# Nanobody mutations at the interface with a bacterial class III aminotransferase

The target was a class III aminotransferase from bacteria.

Target sequence: MAAMAARSEVLEVFAREVPYFNTFGGNPVSMAAAGAVLDVIEDEELMANAARVGTALRDELTRMAADDPRIGDVRGAGLYVGVEMVTDRESAGPDRAAAHDLVNAMRDRKVLISVCGAQGSVLKVRPPLVFSLSDVDWFCTEFADALRELR

Starting nanobody (VHH), numbered sequentially along the chain: QVQLQESGGGLVQAGGSLRLSCAASGTIFRIRIMGWYRQAPGKEREFVATIYYLGLTEYADSVKGRFTISRDNAKNTVYLQMNSLKPEDTAVYYCAVATRRVRIRSGENLYWGQGTQVTVSS

The two are predicted to dock like this:
Amino acid sequence: MAAMAARSEVLEVFAREVPYFNTFGGNPVSMAAAGAVLDVIEDEELMANAARVGTALRDELTRMAADDPRIGDVRGAGLYVGVEMVTDRESAGPDRAAAHDLVNAMRDRKVLISVCGAQGSVLKVRPPLVFSLSDVDWFCTEFADALRELR
Amino acid sequence: QVQLQESGGGLVQAGGSLRLSCAASGTIFRIRIMGWYRQAPGKEREFVATIYYLGLTEYADSVKGRFTISRDNAKNTVYLQMNSLKPEDTAVYYCAVATRRVRIRSGENLYWGQGTQVTVSS
Repeated sequence: MAAMAARSEVLEVFAREVPYFNTFGGNPVSMAAAGAVLDVIEDEELMANAARVGTALRDELTRMAADDPRIGDVRGAGLYVGVEMVTDRESAGPDRAAAHDLVNAMRDRKVLISVCGAQGSVLKVRPPLVFSLSDVDWFCTEFADALRELR
Repeated sequence: QVQLQESGGGLVQAGGSLRLSCAASGTIFRIRIMGWYRQAPGKEREFVATIYYLGLTEYADSVKGRFTISRDNAKNTVYLQMNSLKPEDTAVYYCAVATRRVRIRSGENLYWGQGTQVTVSS
């Protein structure tokens, strides 16, 4: 919200200040003002996109977890996603080796993710704000293929 | 070198339904993205719907709730079920596919079909 509040401040404040939009009147030289308006509109689209895309990403990974006992938890908010690797569902013991194997398998597929957590067993998936549903499909397809390869 | 075969267009009265199909062939690569675009006379080609390999979908606002896209990955075939058709839906409908990650709404880097005419009479 802080970054979006700063960008929303540009839109909200400048939208209420009529002179800002009047910089378009009379010539196209108001590239900076036009750029600021476009930046605010783009930022709002990015936040709506992040919410929609982040939900799709977590939903797909959660669906995979239902079918793969090596995944113990999928958590996060927006585009910040954690995938916890476990030794088995009953004990839910952290599986650092599985996490590192998956990082390496994904790197071989040209997908860079990292591990975190106190035990090094959580995959950290933090896609950029411009991540799209096409990117979710790509990532999750590669992720599923990597899991299958590591059985 | 992807080859696309569209079918299912035609003339229909307003409120009616049509189902478009498009079969893709000629590639050894997974077809990641399949979708539909349309172009009315005198207008630019516009995005209608897309479906990704895992089944995620996107729709243009103008067709959401009326059109349903689906795919059969075993047949490399995409379908567009068009319900509650309006005269404004009259256009040539184009199938489009990609074997790699692209931005579907821009229409760039897609393989295109030849199009099928859909005409909705009042």

All structures and all changes in binding came from computation, not from measurement.

## CDR2 and the target's helices

The first trial combined Leu54Arg in CDR2 with Gly107Ile in CDR3, and predicted binding was improved. Leu54 had packed against target Asp137 and Cys140 and made a backbone hydrogen bond to Asp137. Arg54 kept that bond, lay against target Cys140 and Thr141, and formed a salt bridge with target Glu60. Arginine probably suited this site because its aliphatic stem can pack much as leucine does while its charged tip reaches a carboxylate. Binder position 107 had no steady target contact before or after, which made Arg54 the likelier contributor, although neither mutation was tested alone. Both were carried into the working design.

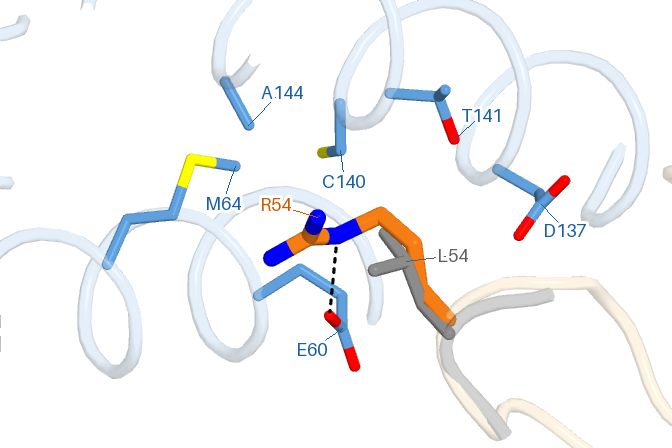
Leu54Arg, with the old side chain in gray, the new one in orange, and target residues including Glu60, Asp137, Cys140 and Thr141 in blue. Dashes in these pictures mark polar contacts in a single prediction; the text counts only contacts that most of the models share.

Leu56Arg, also in CDR2, was far inferior to the working design by the score. Leu56 had rested on target Val136, whereas the variant could not be placed on the target with confidence. A long, charged side chain was presumably a poor match for this nonpolar contact, even with acidic target residues nearby. Leu56 was retained.

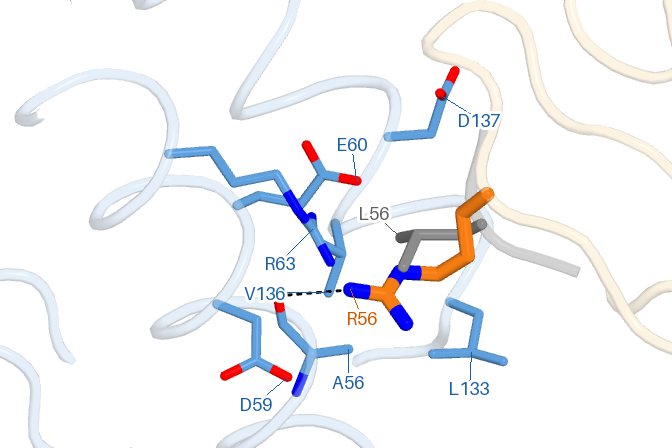
Leu56Arg among target residues including Ala56, Glu60, Leu133 and Val136.

## The loops around target Asp137

In the third trial, the CDR1 mutation Arg32Pro improved predicted binding. Arg32 had formed a salt bridge with target Glu142, while Pro32 only grazed target Asp137. The gains appeared in the other loops: binder Arg54 and Arg101 both packed against Asp137, and Arg101 formed a salt bridge with it, although binder Arg30 lost its packing on target Thr141. Proline restricts the backbone and may have held CDR1 in a shape that let the neighboring loops settle against the target. Pro32 joined the working design.

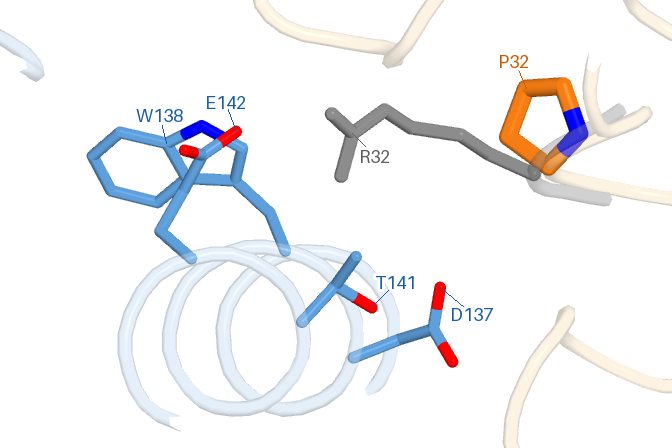
Arg32Pro with target Asp137, Trp138, Thr141 and Glu142.

Arg101Trp in CDR3 gave a variant that was superior by the score. Arg101 had packed against target Asp137 and Trp138, besides pairing with the charge of Asp137. Trp101 preserved both packing contacts, extended them to target Ser134 and Thr141, and replaced the salt bridge with a hydrogen bond. Binder Val102 also gained a backbone hydrogen bond to target Ser134. The broad indole ring seemed to cover this helical surface better while still offering a donor to the aspartate. The mutation was kept.

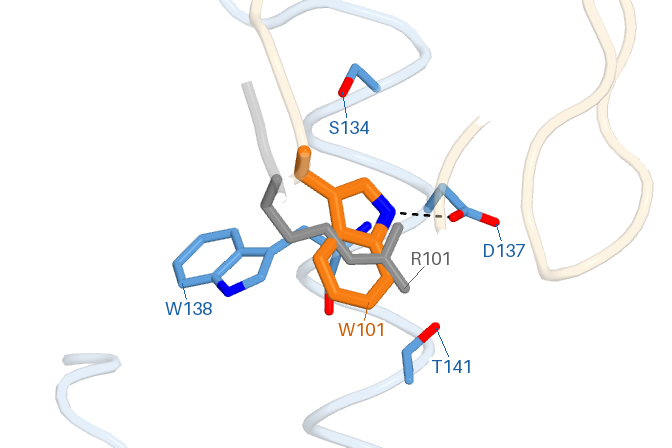
Arg101Trp with target Ser134, Asp137, Trp138 and Thr141.

The fifth trial introduced Arg30His, Tyr53Lys and Arg54Lys together, and predicted binding was greatly reduced. In the working design, Arg30 had touched target Thr141 and paired with Asp145, Arg54 had paired with target Glu60, and Tyr53 and Arg54 had both made backbone hydrogen bonds to target Asp137. The variant was modelled in a different pose, with His30 against target Arg148 and both lysines making backbone hydrogen bonds to target Asp67. Removing two arginine salt bridges may have destabilized the original arrangement, but the individual effects could not be separated. None of the mutations was adopted.

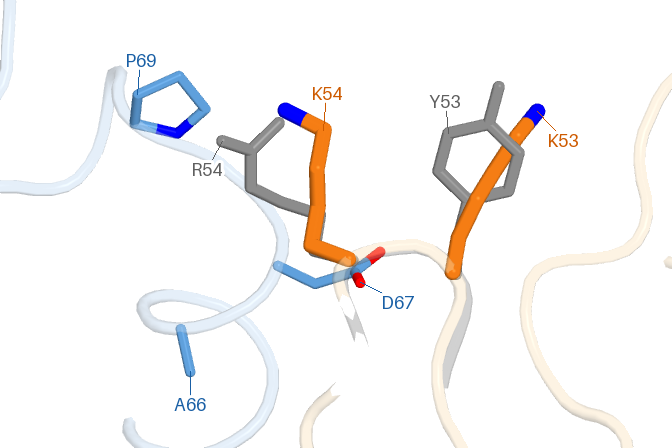
Arg54Lys and Tyr53Lys near target Ala66, Asp67 and Pro69, with the old binder laid onto the new pose.

With Ile33Glu in CDR1 and Ile104Pro and Leu110Phe in CDR3, predicted binding was improved. Ile33 had only brushed target Ser134, the other two original residues had no steady target contact, and none of the replacements made one. Elsewhere, binder Arg105 came to rest on target Ser134, while Trp101 lost its packing on that serine and Val102 lost its backbone hydrogen bond to it. Binder Leu56 also lost contact with target Glu60. These contacts did not explain the result, though an effect on loop conformation was possible. All three mutations entered the working design.

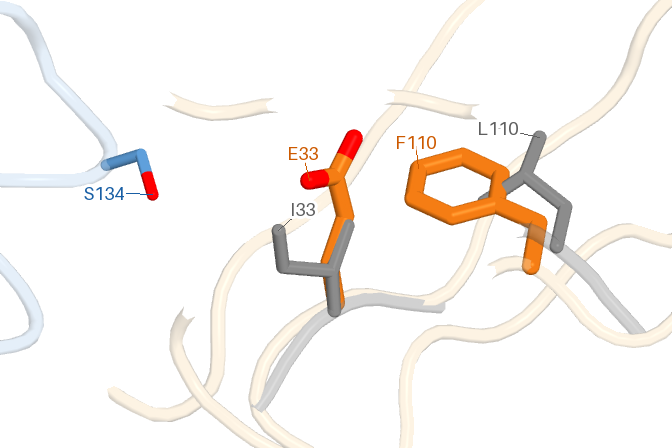
Ile33Glu and Leu110Phe with target Ser134.

## Contacts near target Leu133, Val136 and Asp145

In the seventh trial, Leu56Val proved inferior by the score. Binder Leu56 had packed against target Ala56 and Val136. Val56 touched target Leu133 instead, and binder Tyr53 gained a contact with target Thr141. Valine is also hydrophobic, but it is shorter and branches closer to the backbone, so it probably could not reach across to both of leucine's partners. The working design kept its leucine.

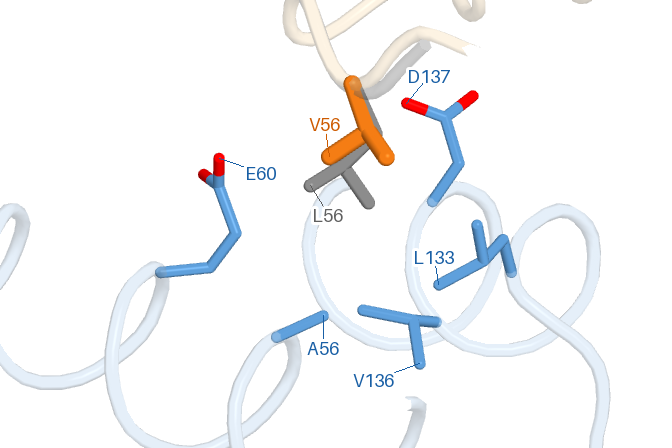
Leu56Val with target Ala56, Glu60, Leu133, Val136 and Asp137.

Combining Arg30Lys, Tyr52Pro and Thr57Val sharply reduced predicted binding. Arg30 had paired with target Asp145, Tyr52 had lain across target Leu133, Ser134 and Asp137, and Thr57 had made marginal contact with Leu133. No reliable pose emerged for the variant. Lysine preserved the charge and valine the approximate shape of the residues they replaced, so the proline, which removed an aromatic ring and a backbone amide hydrogen, was the most plausible cause. It was not isolated, however, and the whole set was discarded.

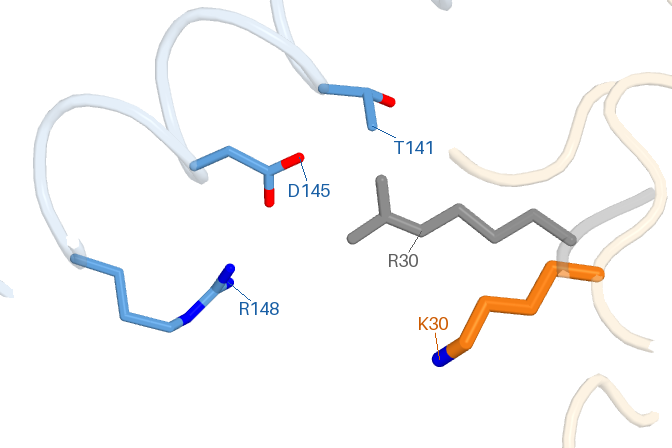
Arg30Lys near target Thr141, Asp145 and Arg148, with the variant laid onto the earlier design's pose.

The ninth trial tested Arg30Gly alone, and predicted binding was reduced. Arg30 had formed its salt bridge with target Asp145 while lying close to the like charge of target Arg148. Gly30 made no lasting contact with the target. The attraction apparently outweighed the nearby repulsion, although glycine may also have loosened CDR1. Arg30 stayed in place.

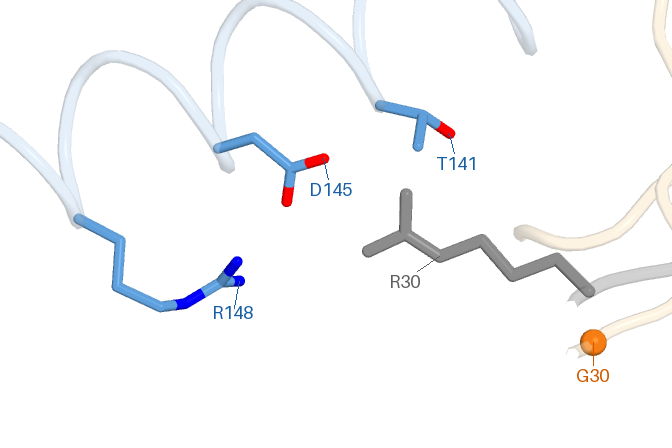
Arg30Gly with target Thr141, Asp145 and Arg148.

The single mutation Tyr52His left the nanobody far inferior by the score. Where Tyr52 had packed against target Leu133, Ser134 and Asp137, the histidine variant had no dependable placement at all. Imidazole is smaller and more polar than the tyrosine ring, which suggested that this site needed a broad packing surface and that aromatic character alone was insufficient. Tyr52 was retained.

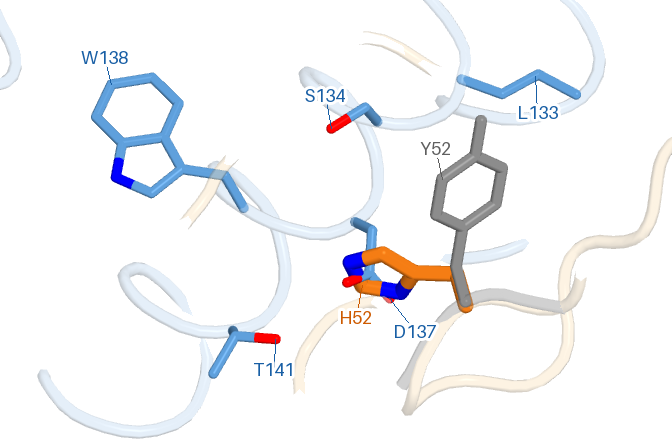
Tyr52His near target residues including Leu133, Ser134 and Asp137, with the variant superimposed on the earlier design's pose.

## Side chains along the target helix from Leu133 to Thr141

Pro32Glu, Glu58Val and Arg103Tyr were introduced in the eleventh trial, and predicted binding was greatly reduced. Pro32 had lightly touched target Asp137, Glu58 had packed against target Leu133, and Arg103 had paired with target Asp135 while resting on Trp138. The variant's position on the target was uncertain. Tyrosine could not reproduce the salt bridge, and Glu32 would have brought a negative charge near target Asp137, so poorer charge matching was a reasonable explanation. The shorter Val58 might also have contributed. The working design remained as it was.

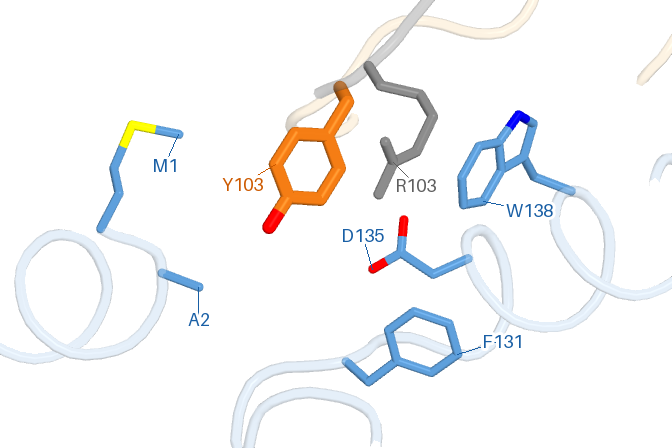
Arg103Tyr with target residues including Phe131, Asp135 and Trp138.

A variant carrying Tyr52Asp and Leu56Phe was far inferior by the score. The mutations replaced the ring that had covered target Leu133, Ser134 and Asp137 and the leucine that had met target Ala56 and Val136, and no confident model of the complex resulted. Asp52 may have been repelled by target Asp137, while Phe56 may have been too bulky for the space that leucine filled. Their effects were not separated, and neither was carried forward.

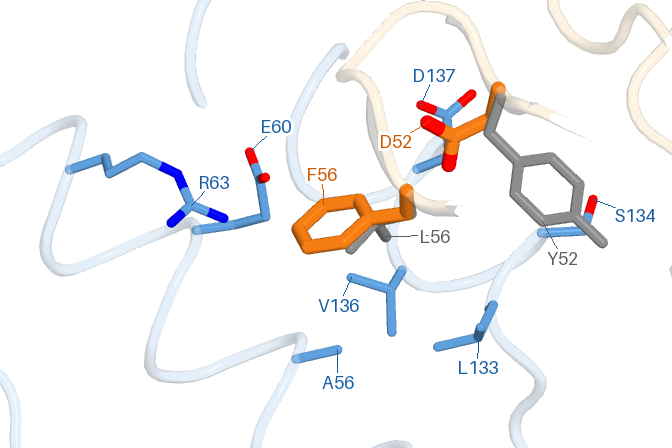
Tyr52Asp and Leu56Phe near target residues including Ala56, Leu133, Val136 and Asp137, with the variant laid onto the earlier design's pose.

After Tyr53Trp, in the thirteenth trial, predicted binding was essentially unchanged. Tyrosine and tryptophan each made a backbone hydrogen bond to target Asp137. Such a bond need not depend on the side chain, which probably explained why one aromatic residue could stand in for another. The working design kept Tyr53.

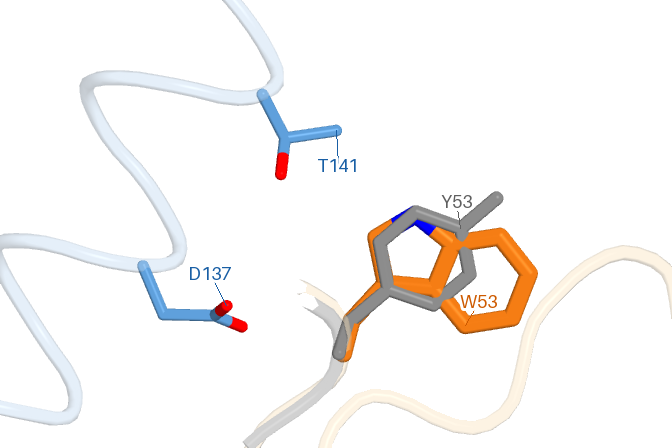
Tyr53Trp with target Asp137 and Thr141.

Together, Pro32Gln, Leu56Thr and Trp101Gly reduced predicted binding by a large margin. Pro32 had sat at the edge of target Asp137, Leu56 had packed against target Ala56 and Val136, and Trp101 had hydrogen-bonded to target Asp137 while covering it, Trp138 and Thr141. The variant could not be positioned reliably. It lacked the proline's rigidity, the leucine's nonpolar reach and the entire indole ring, and any of these losses could have mattered. The mutations were dropped.

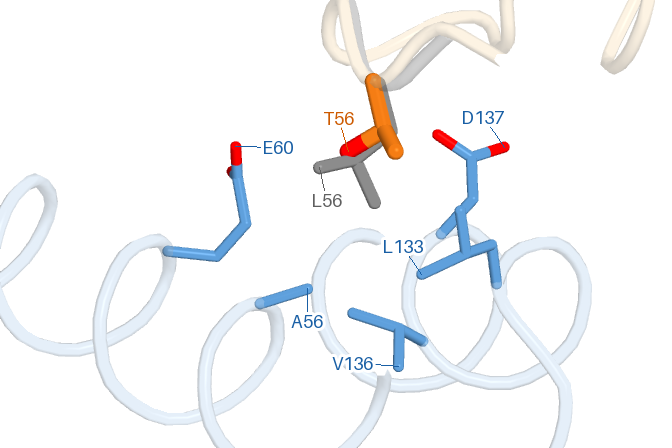
Leu56Thr near target residues including Ala56, Leu133 and Val136, with the variant superimposed on the earlier design's pose.

The fifteenth trial, Pro32Ser, was inferior by the score. Both residues made only glancing contact with target Asp137, so the contacts did not account for the difference. Because proline had now outperformed both a long and a small side chain, its backbone constraint seemed more important than its size. Pro32 was kept.

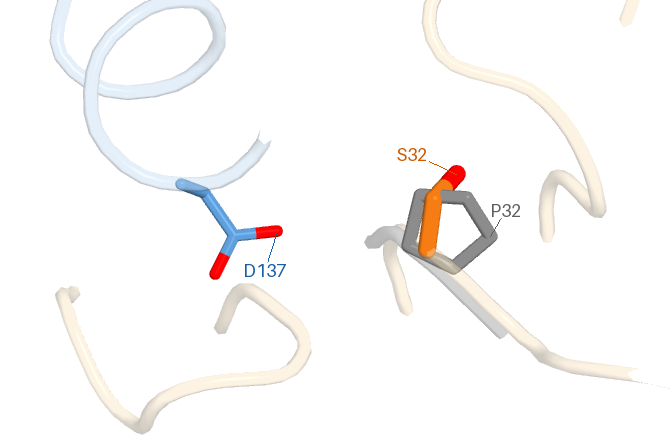
Pro32Ser with target Asp137.

When Tyr52Val, Tyr53Thr and Glu58Trp were combined, predicted binding was strongly reduced. Val52 still touched target Asp137 but lacked tyrosine's contacts with Leu133 and Ser134. Thr53 preserved the backbone hydrogen bond to target Asp137, and Trp58 kept glutamate's contact with target Leu133 while adding one with target Arg52. Binder Leu56 gained packing on target Glu60, but binder Arg30, Arg54 and Arg105 lost their contacts with target Asp145, Thr141 and Ser134, respectively. Redistributing bulk within CDR2 thus appeared to disturb all three loops, and the variant was not adopted.

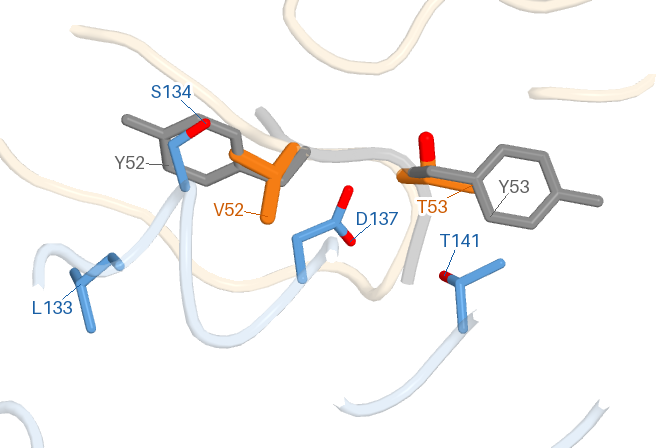
Tyr52Val and Tyr53Thr with target Leu133, Ser134, Asp137 and Thr141.

## The whole interface

The best design was the one reached in the sixth trial, carrying Arg32Pro, Ile33Glu, Leu54Arg, Arg101Trp, Ile104Pro, Gly107Ile and Leu110Phe. It was far superior to the starting nanobody by the score, and its interface was predicted with confidence.

Final sequence: QVQLQESGGGLVQAGGSLRLSCAASGTIFRIPEMGWYRQAPGKEREFVATIYYRGLTEYADSVKGRFTISRDNAKNTVYLQMNSLKPEDTAVYYCAVATRWVRPRSIENFYWGQGTQVTVSS

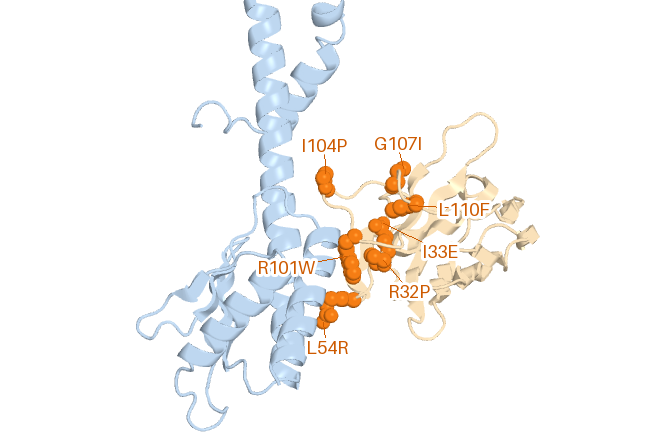
The whole final complex, with the target in pale blue, the binder in pale orange, and side chains that differ from the start as orange spheres.

The predictions favored a binder centered on target Asp137, with backbone hydrogen bonds from binder positions 53 and 54 and large aromatic side chains at 52 and 101. Tyr52 covered target Leu133 and Ser134, and Trp101 covered target Trp138 and Thr141 while hydrogen-bonding to Asp137. Binder position 56 was best served by leucine against target Ala56 and Val136. Around this core, binder arginines at 30, 54 and 103 paired with target Asp145, Glu60 and Asp135, respectively, although only Arg30 was tested alone. Proline was preferred at binder position 32, and position 53 accepted tyrosine or tryptophan.

The predictions argued against shrinking binder Tyr52, shortening or charging Leu56, removing the Arg30 side chain, or replacing Pro32. They did not favor arginine everywhere on this acidic surface: at binder positions 32 and 101, giving up a salt bridge for a rigid residue or a broad, hydrogen-bonding ring improved predicted binding.